Interviewer: The target is a bacterial ester cyclase: MPEADNQAILIHFIEQIWNQGNFDDVESVVAPRYTIHRDPGDPWEGQTLDRETFKKRVLYSRTAFPDLRFIIEEVVAAAGKVAIGWYFTGTHRGDLPGVPASGQKINMPGLTIYYFNQGQISGHWQVIDRLGFLAQVGLLGNL

The starting binder is a nanobody, with both chains numbered sequentially: EVQLVESGGGVVQPGGSLRLSCVASRINYELSVVAWYRQTPGNQRDWLATILQSGRKFYADSVKGRFTVSRDNAKNTVYLQMNSLRPEDTALYYCRDYYYGYWGQGTLVTVSS

Folding the sequences together gives this model.
Amino acid sequence: MPEADNQAILIHFIEQIWNQGNFDDVESVVAPRYTIHRDPGDPWEGQTLDRETFKKRVLYSRTAFPDLRFIIEEVVAAAGKVAIGWYFTGTHRGDLPGVPASGQKINMPGLTIYYFNQGQISGHWQVIDRLGFLAQVGLLGNL
Amino acid sequence: EVQLVESGGGVVQPGGSLRLSCVASRINYELSVVAWYRQTPGNQRDWLATILQSGRKFYADSVKGRFTVSRDNAKNTVYLQMNSLRPEDTALYYCRDYYYGYWGQGTLVTVSS
């Protein structure tokens, strides 16, 4: 029951908050404290965010990629966590740290483990195909 | 292939009510995480409400207090009860099962004097 409900909450979260940019129910599905345990290259890595800062982080990504879409490909729910393997698509229209807007269509996989506390998402551990991203925006040779 | 089928649309006066239904086209497919959307011509689909298999519900601010999503798991059916309807609620209404990614074909709701 809790694992199945956590998975369902995560699917709703990905679709509404990330894919649609709809924040109406952030307070229902996102915990008051949201910890980014690992996310190399993320400006907020290692921080614990309140809900307002969490929204700012989502808006940061959606400004960089206004048409972003996460597609969930794999799901494992256990032990108060939901792990997803996902595929991202988006057009790179906004600046990121060290990566000026390129106009390129980006696609890349990633893997996120989401932590749950009492039916709310309380943080994540994430890796993404950052090398593939840099190659797609033409910055791979600057390593 | 599973398709979702919406029904219950129609013409209603401002202030009126309608109940929409969402069912799966095949007996062996249990509805899981179901969301309602609406769309007016030339616009993106707007999310309205989501109901989890557990019965937990979420609503968009624009419809909170007027619309109620519910489910009858014995009938494998999800409902959208729409009350206090306004002309701006006129739209094509869709259900979607998030777990399988399926959409319905939509049911038209027209709110007019």
């Amino acid at each position: 029951m809790p694992e199945a409900d956590n998975q369902a909450i995560l699917i709703h979260f990905i679709e509404q908050i990330w894919n649609q940019g709809n924040f109406d129910d952030v307070e229902s599905v996102v915990a008051p404290r949201y910890t980014i345990h690992r996310d190399p290259g993320d400006p907020w890595e290692g921080q614990t965010l309140d809900r307002e800062t969490f929204k700012k982080r989502v808006l940061y990504s959606r400004t960089a990629f206004p048409d972003l879409r996460f597609i969930i490909e794999e799901v494992v729910a256990a032990a108060g966590k939901v792990a997803i393997g996902w595929y991202f698509t988006g057009t790179h229209r906004g600046d990121l740290p060290g990566v000026p807007a390129s106009g390129q269509k980006i696609n890349m996989p990633g893997l996120t483990i989401y932590y749950f506390n009492q039916g709310q998402i309380s943080g994540h551990w994430q890796v993404i195909d950052r090398l593939g991203f840099l190659a797609q925006v033409g910055l791979l040779g600057n390593l | 292939e599973v398709q979702l089928v919406e029904s219950g649309g129609g013409v209603v006066q401002p202030g009126g009510s309608l109940r929409l239904s969402c069912v799966a086209s095949r007996i062996n497919y249990e509805l899981s995480v179901v969301a309602w959307y609406r769309q007016t011509p030339g616009n993106q689909r707007d999310w309205l409400a989501t109901i989890l298999q557990s019965g937990r519900k979420f609503y968009a601010d624009s419809v909170k207090g007027r619309f109620t999503v519910s489910r009858d798991n014995a009938k494998n059916t999800v409902y959208l009860q729409m009350n206090s309807l306004r002309p701006e609620d006129t739209a094509l209404y869709y259900c979607r099962d998030y777990y399988y990614g399926y959409w319905g074909q939509g049911t038209l709701v027209t709110v007019s004097s």

Designer: All structures and mutation effects here come from computational prediction, not measurement.

Interviewer: Would R56->L, F58->K and Y98->M together be predicted to help or hurt the interaction?

Designer: Hurt, badly. In the parent's CDR2, R56 hydrogen-bonds to the backbone of target S28 and G119, and F58 rests against target H12, D25, S28 and V29. In CDR3, Y98 touches target I11, H12 and E15 and hydrogen-bonds to Q16. The mutant cannot be placed reliably, and no single mutation can be blamed. The parent stays.

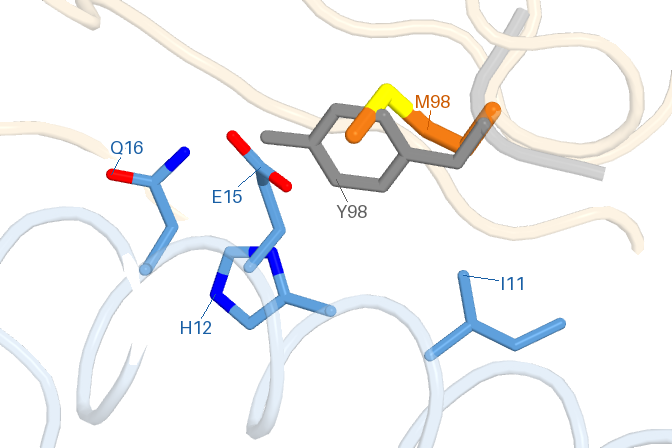
Y98->M overlaid on the parent's pose near target I11, H12, E15 and Q16, with the old side chain gray, the new one orange and target residues blue. Dashes in these pictures mark polar contacts in a single prediction; the discussion ignores those that don't recur across predictions.

Interviewer: Tell me what F58->L alone does to predicted affinity.

Designer: Raises it. Leucine keeps only the contact with target V29, but the interface shifts around it. Binder L52 and the backbone of Q53 reach target D5, and framework Y37 switches its hydrogen bond from target Q16 to E15. Binder T50 loses its bond to target H12, and W47 leaves target N22. The smaller hydrophobic side chain may let the nanobody settle better. This becomes the parent.

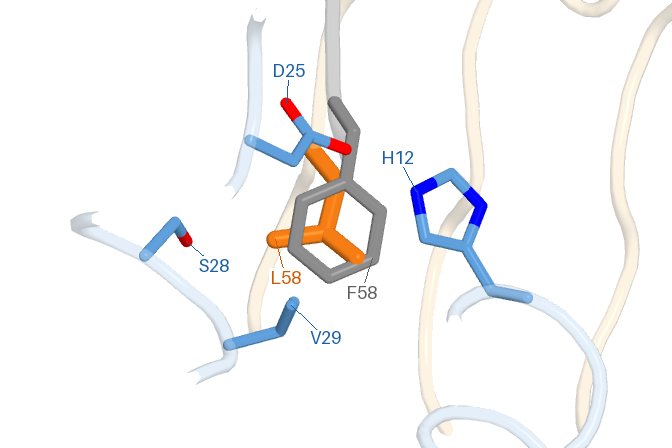
F58->L with target H12, D25, S28 and V29.

Interviewer: Sort the combination V33->I, Q53->Y and L58->K by its prediction: stronger binder, weaker binder or no change.

Designer: Much weaker binder, with no dependable placement. The parent's V33, in CDR1, touches target A4 and A8, Q53 contacts target M1 and D5, and L58 meets target V29. Both mutants with lysine at 58 fare poorly, so a charge beside that valine is suspect, though each carries other mutations. We keep the parent.

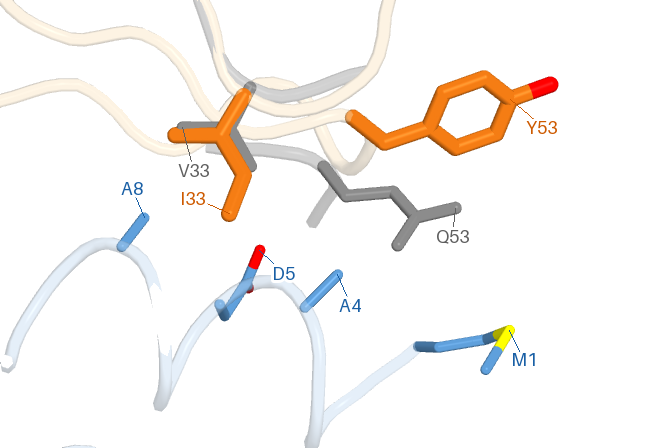
V33->I and Q53->Y overlaid on the parent's pose near target M1, A4, D5 and A8.

Interviewer: Is Y99->L expected to be affinity-enhancing or affinity-reducing?

Designer: Expected to be enhancing. In CDR3, the tyrosine touches only target A4, while leucine reaches both A4 and Q7. A compact side chain may sit more easily along this helix than a broad ring. L99 is carried forward.

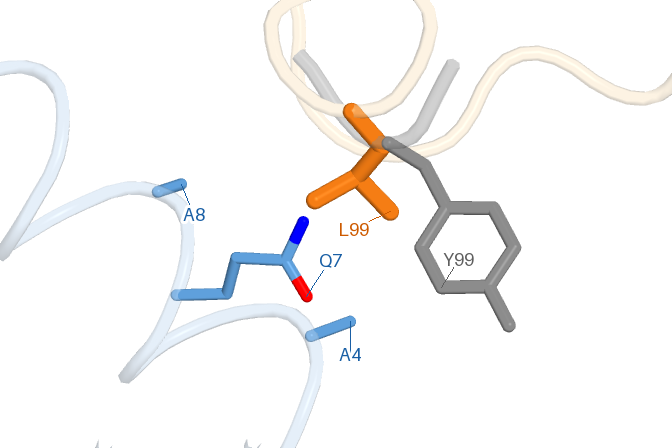
Y99->L with target A4, Q7 and A8.

Interviewer: Would V33->F help or hurt, according to the prediction?

Designer: Hurt. Valine touches target A8, and phenylalanine adds A4, while binder L58 picks up target H12. But CDR3 pays for it: Y98 loses target A8, and L99 loses A4 and Q7. The ring probably crowds its neighbors on the helix. V33 stays.

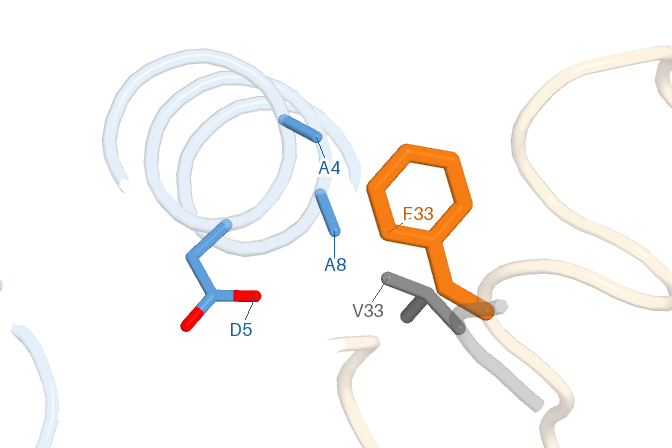
V33->F with target A4, D5 and A8.

Interviewer: Tell me what L58->E does to modelled affinity.

Designer: Lowers it sharply, leaving no credible arrangement of the complex. Leucine lies against target V29, with the acidic D25 nearby. Glutamate would trade a hydrophobic contact for a charge that is costly to bury and may be repelled. We keep L58.

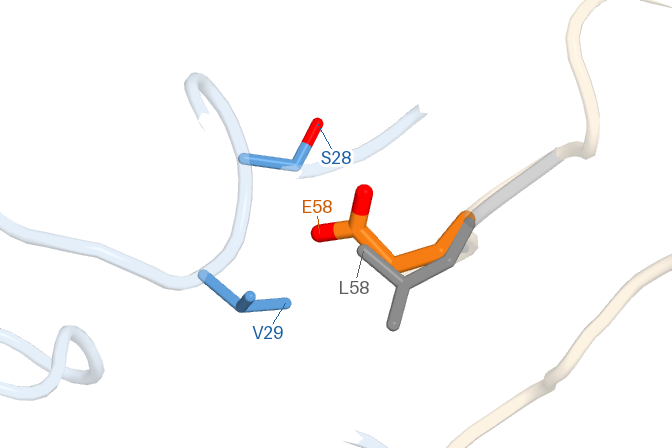
L58->E overlaid on the parent's pose near target S28 and V29.

Interviewer: Where does the prediction put V33->I by itself: stronger, weaker or no change?

Designer: Essentially no change. Isoleucine keeps target A8 and adds A4, while binder L99 loses A4 and Q7. That looks like an even trade, with room for an extra carbon but no benefit from it. The parent stands.

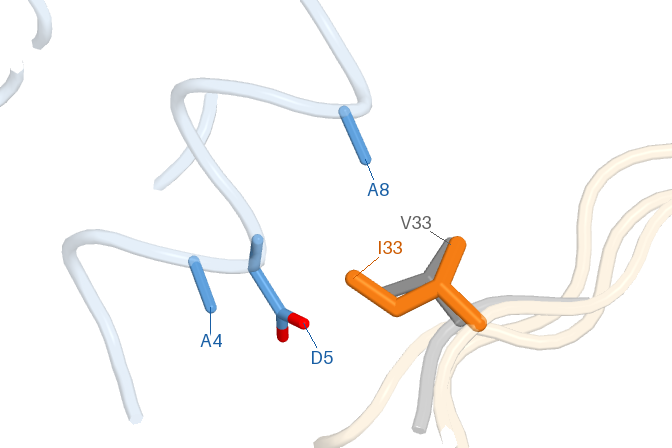
V33->I with target A4, D5 and A8.

Interviewer: Is L99->R expected to enhance or reduce affinity?

Designer: Expected to do neither. Leucine's contacts with target A4 and Q7 disappear, and arginine finds no lasting partner. So those contacts alone don't explain leucine's advantage over tyrosine, and shedding the ring may be what matters. L99 remains.

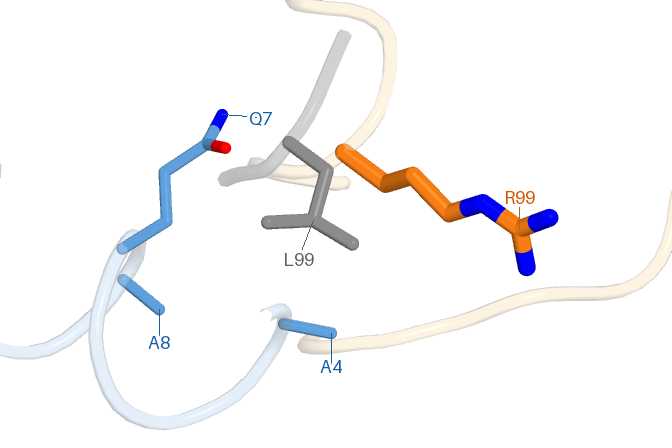
L99->R with target A4, Q7 and A8.

Interviewer: Would S54->D, R56->Y and Y98->K together help or hurt predicted binding?

Designer: Hurt, severely, and the mutant has no trustworthy placement. The parent's S54, in CDR2, hydrogen-bonds to target D5 through both backbone and side chain, so aspartate would put acid against acid. The mutations also remove R56's bonds to the target backbone and Y98's contacts with target A8 and H12. Any of these could contribute. The parent stays.

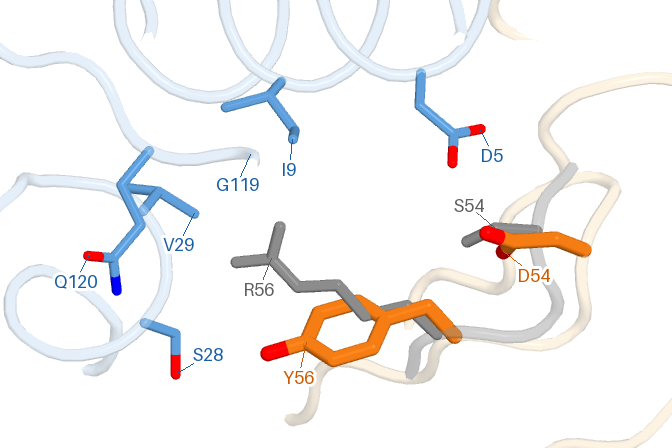
R56->Y and S54->D overlaid on the parent's pose near target D5, I9, S28, V29, G119 and Q120.

Interviewer: Tell me what S54->F does to computed affinity.

Designer: Lowers it greatly, and the position of the nanobody becomes uncertain. Phenylalanine has no hydroxyl to offer target D5, and its bulk could disrupt the backbone bond too. This spot seems to want a small hydrogen-bond donor, which neither phenylalanine nor aspartate supplies. We keep S54.

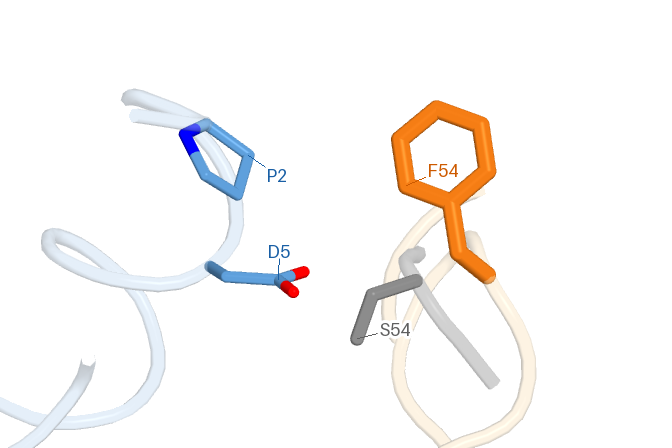
S54->F overlaid on the parent's pose near target P2 and D5.

Interviewer: Sort T50->F: predicted stronger, weaker or unchanged?

Designer: Stronger. In this parent, the CDR2 threonine has no consistent contact, whereas phenylalanine reaches target H12, plausibly filling a gap with a ring suited to histidine's flat face. Binder L58 now meets target D25 and S28, and L99 swaps its packing against target Q7 for a backbone hydrogen bond. Binder W47 loses target D25, and Y98 gives up H12. This is the new parent.

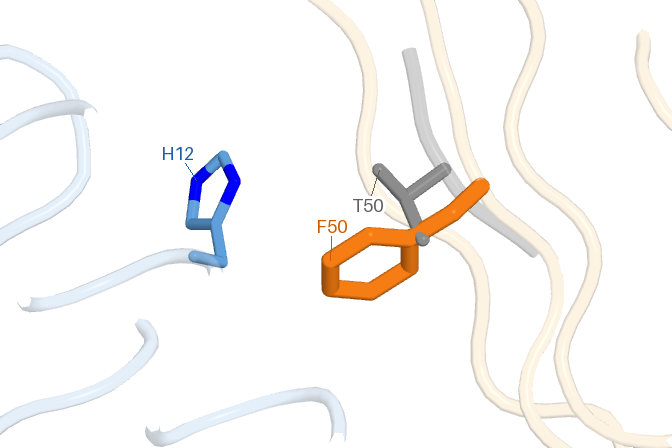
T50->F with target H12.

Interviewer: Is Y98->K alone expected to be enhancing or reducing?

Designer: Expected to be strongly reducing, with no convincing complex. Y98 now covers target A8 and I11, both nonpolar, and lysine would probably bring its charge onto that patch with nothing to pair with. It may also account for the poor result of the earlier triple mutant containing it. The parent is unchanged.

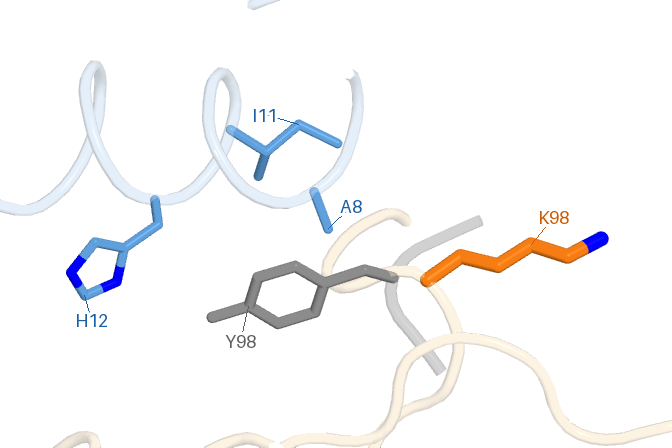
Y98->K with target A8, I11 and H12.

Interviewer: Would Q53->R, L58->E and Y98->F be predicted to help or hurt?

Designer: Hurt, by a wide margin, and no reliable placement emerges. In the parent, Q53's backbone bonds to target D5, L58 touches target D25 and S28, and Y98 covers target A8 and I11. L58->E is already very damaging alone in an earlier parent, so it is the likely cause, and we learn little about the other two. None is kept.

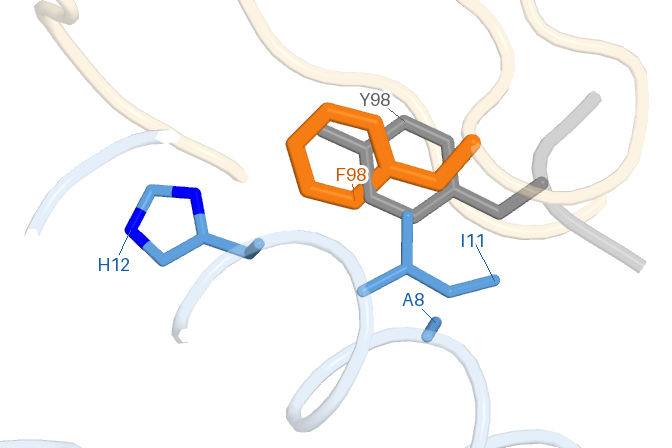
Y98->F with target A8, I11 and H12.

Interviewer: Tell me what R56->K does to predicted affinity.

Designer: Leaves it about unchanged. Arginine's hydrogen bonds to the backbone of target S28 and G119 vanish, and lysine holds no steady contact, though binder V33 gains target D5. Those bonds appear dispensable, at least when the positive charge is retained. R56 stays.

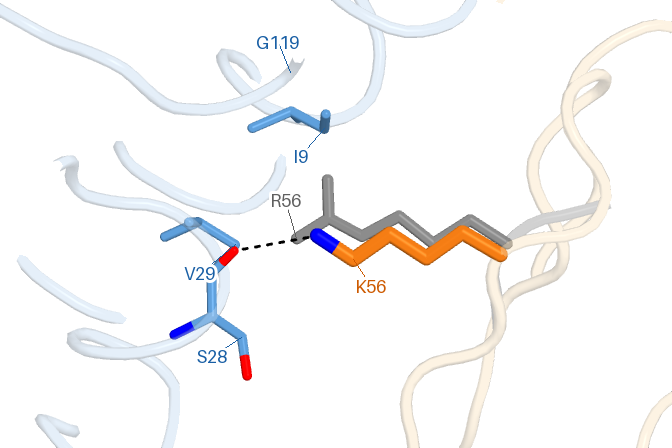
R56->K with target I9, S28, V29 and G119.

Interviewer: Sort V34->I, Y98->L and Y100->R together: predicted stronger, weaker or unchanged?

Designer: Stronger. Leucine at 98 covers target A8 and I11 as tyrosine does, so that patch doesn't require a ring. Binder L99 now nestles against target Q7 and A8 but loses its backbone bond to Q7, and L58 leaves target D25. Neither position 34 in CDR1 nor 100 in CDR3 steadily touches the target, before or after. CDR3 may fit more snugly, but the credit can't be divided. All three are carried forward.

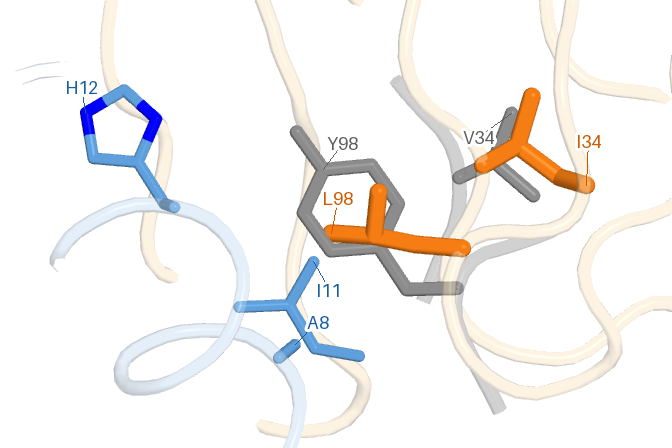
Y98->L and V34->I with target A8, I11 and H12.

Interviewer: Is L99->I expected to be affinity-enhancing or affinity-reducing?

Designer: Expected to be neither. Both isomers touch target A4, Q7 and A8, so moving the branch point seems to matter little at this tolerant position. We keep leucine.

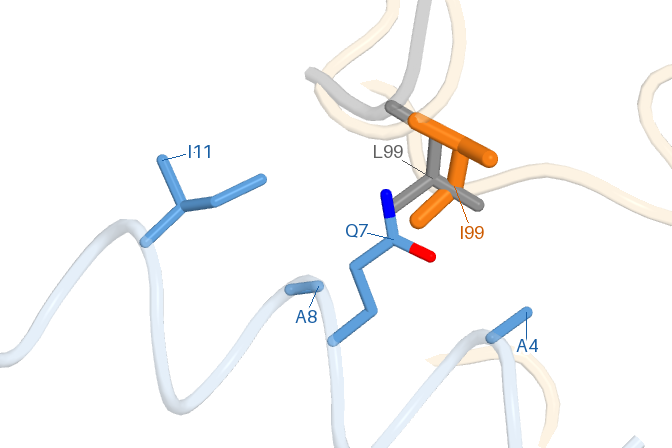
L99->I with target A4, Q7, A8 and I11.

Interviewer: Would F50->W, L52->N and L58->A help or hurt the modelled interaction?

Designer: Hurt, heavily, and the mutant cannot be positioned with any certainty. In the parent, F50 meets target H12, L52 lies against target D5 and I9, and L58 only grazes target H12, D25, S28 and V29. Tryptophan may be too large, asparagine too polar beside I9, or alanine too small, but these can't be separated. The parent stays.

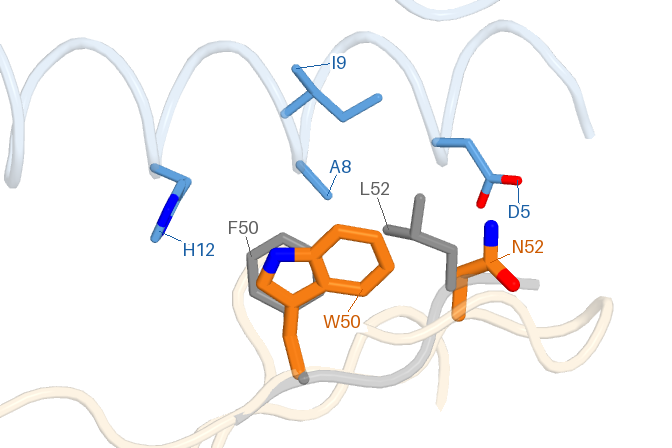
F50->W and L52->N overlaid on the parent's pose near target D5, A8, I9 and H12.

Interviewer: Which design comes out best overall?

Designer: That parent, carrying V34->I, T50->F, F58->L, Y98->L, Y99->L and Y100->R. It has a confidently modelled interface and is predicted to bind far better than the start: EVQLVESGGGVVQPGGSLRLSCVASRINYELSVIAWYRQTPGNQRDWLAFILQSGRKLYADSVKGRFTVSRDNAKNTVYLQMNSLRPEDTALYYCRDLLRGYWGQGTLVTVSS

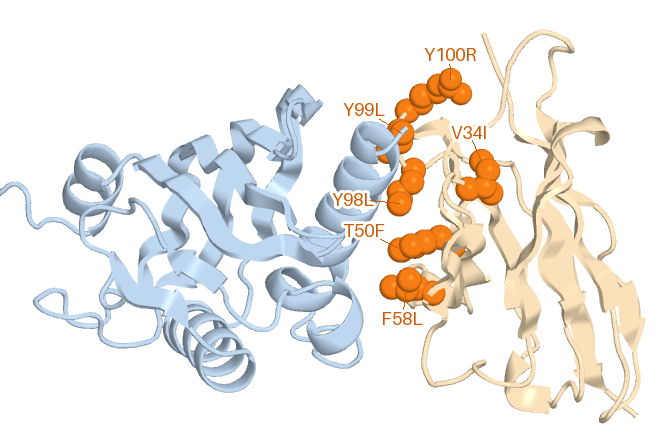
The whole final complex, with the target pale blue, the binder pale orange and side chains that differ from the start as orange spheres.

Interviewer: What does this target want from a binder?

Designer: The predictions favor nonpolar cover along the target helix from A4 to Q16, with polar contacts at either end. Binder V33 meets target A8, L52 meets I9, and L98 covers A8 and I11. An aromatic F50 suits target H12, alongside framework W47. At one end, a small donor at binder 54 and the backbone of 53 and 54 engage target D5. At the other, binder R96 forms a salt bridge with target E15 and Y37 hydrogen-bonds to it, though neither is tested by mutation.

Leucine is favored over phenylalanine at binder 58 and over tyrosine at 99. Position 99 also accepts isoleucine or arginine, and 56 accepts lysine. The predictions argue against a bulky ring at 33 or 54, glutamate at 58 and lysine at 98. They also caution against judging a side chain by its contacts alone, since L58 touches the target only lightly, yet glutamate there is very costly.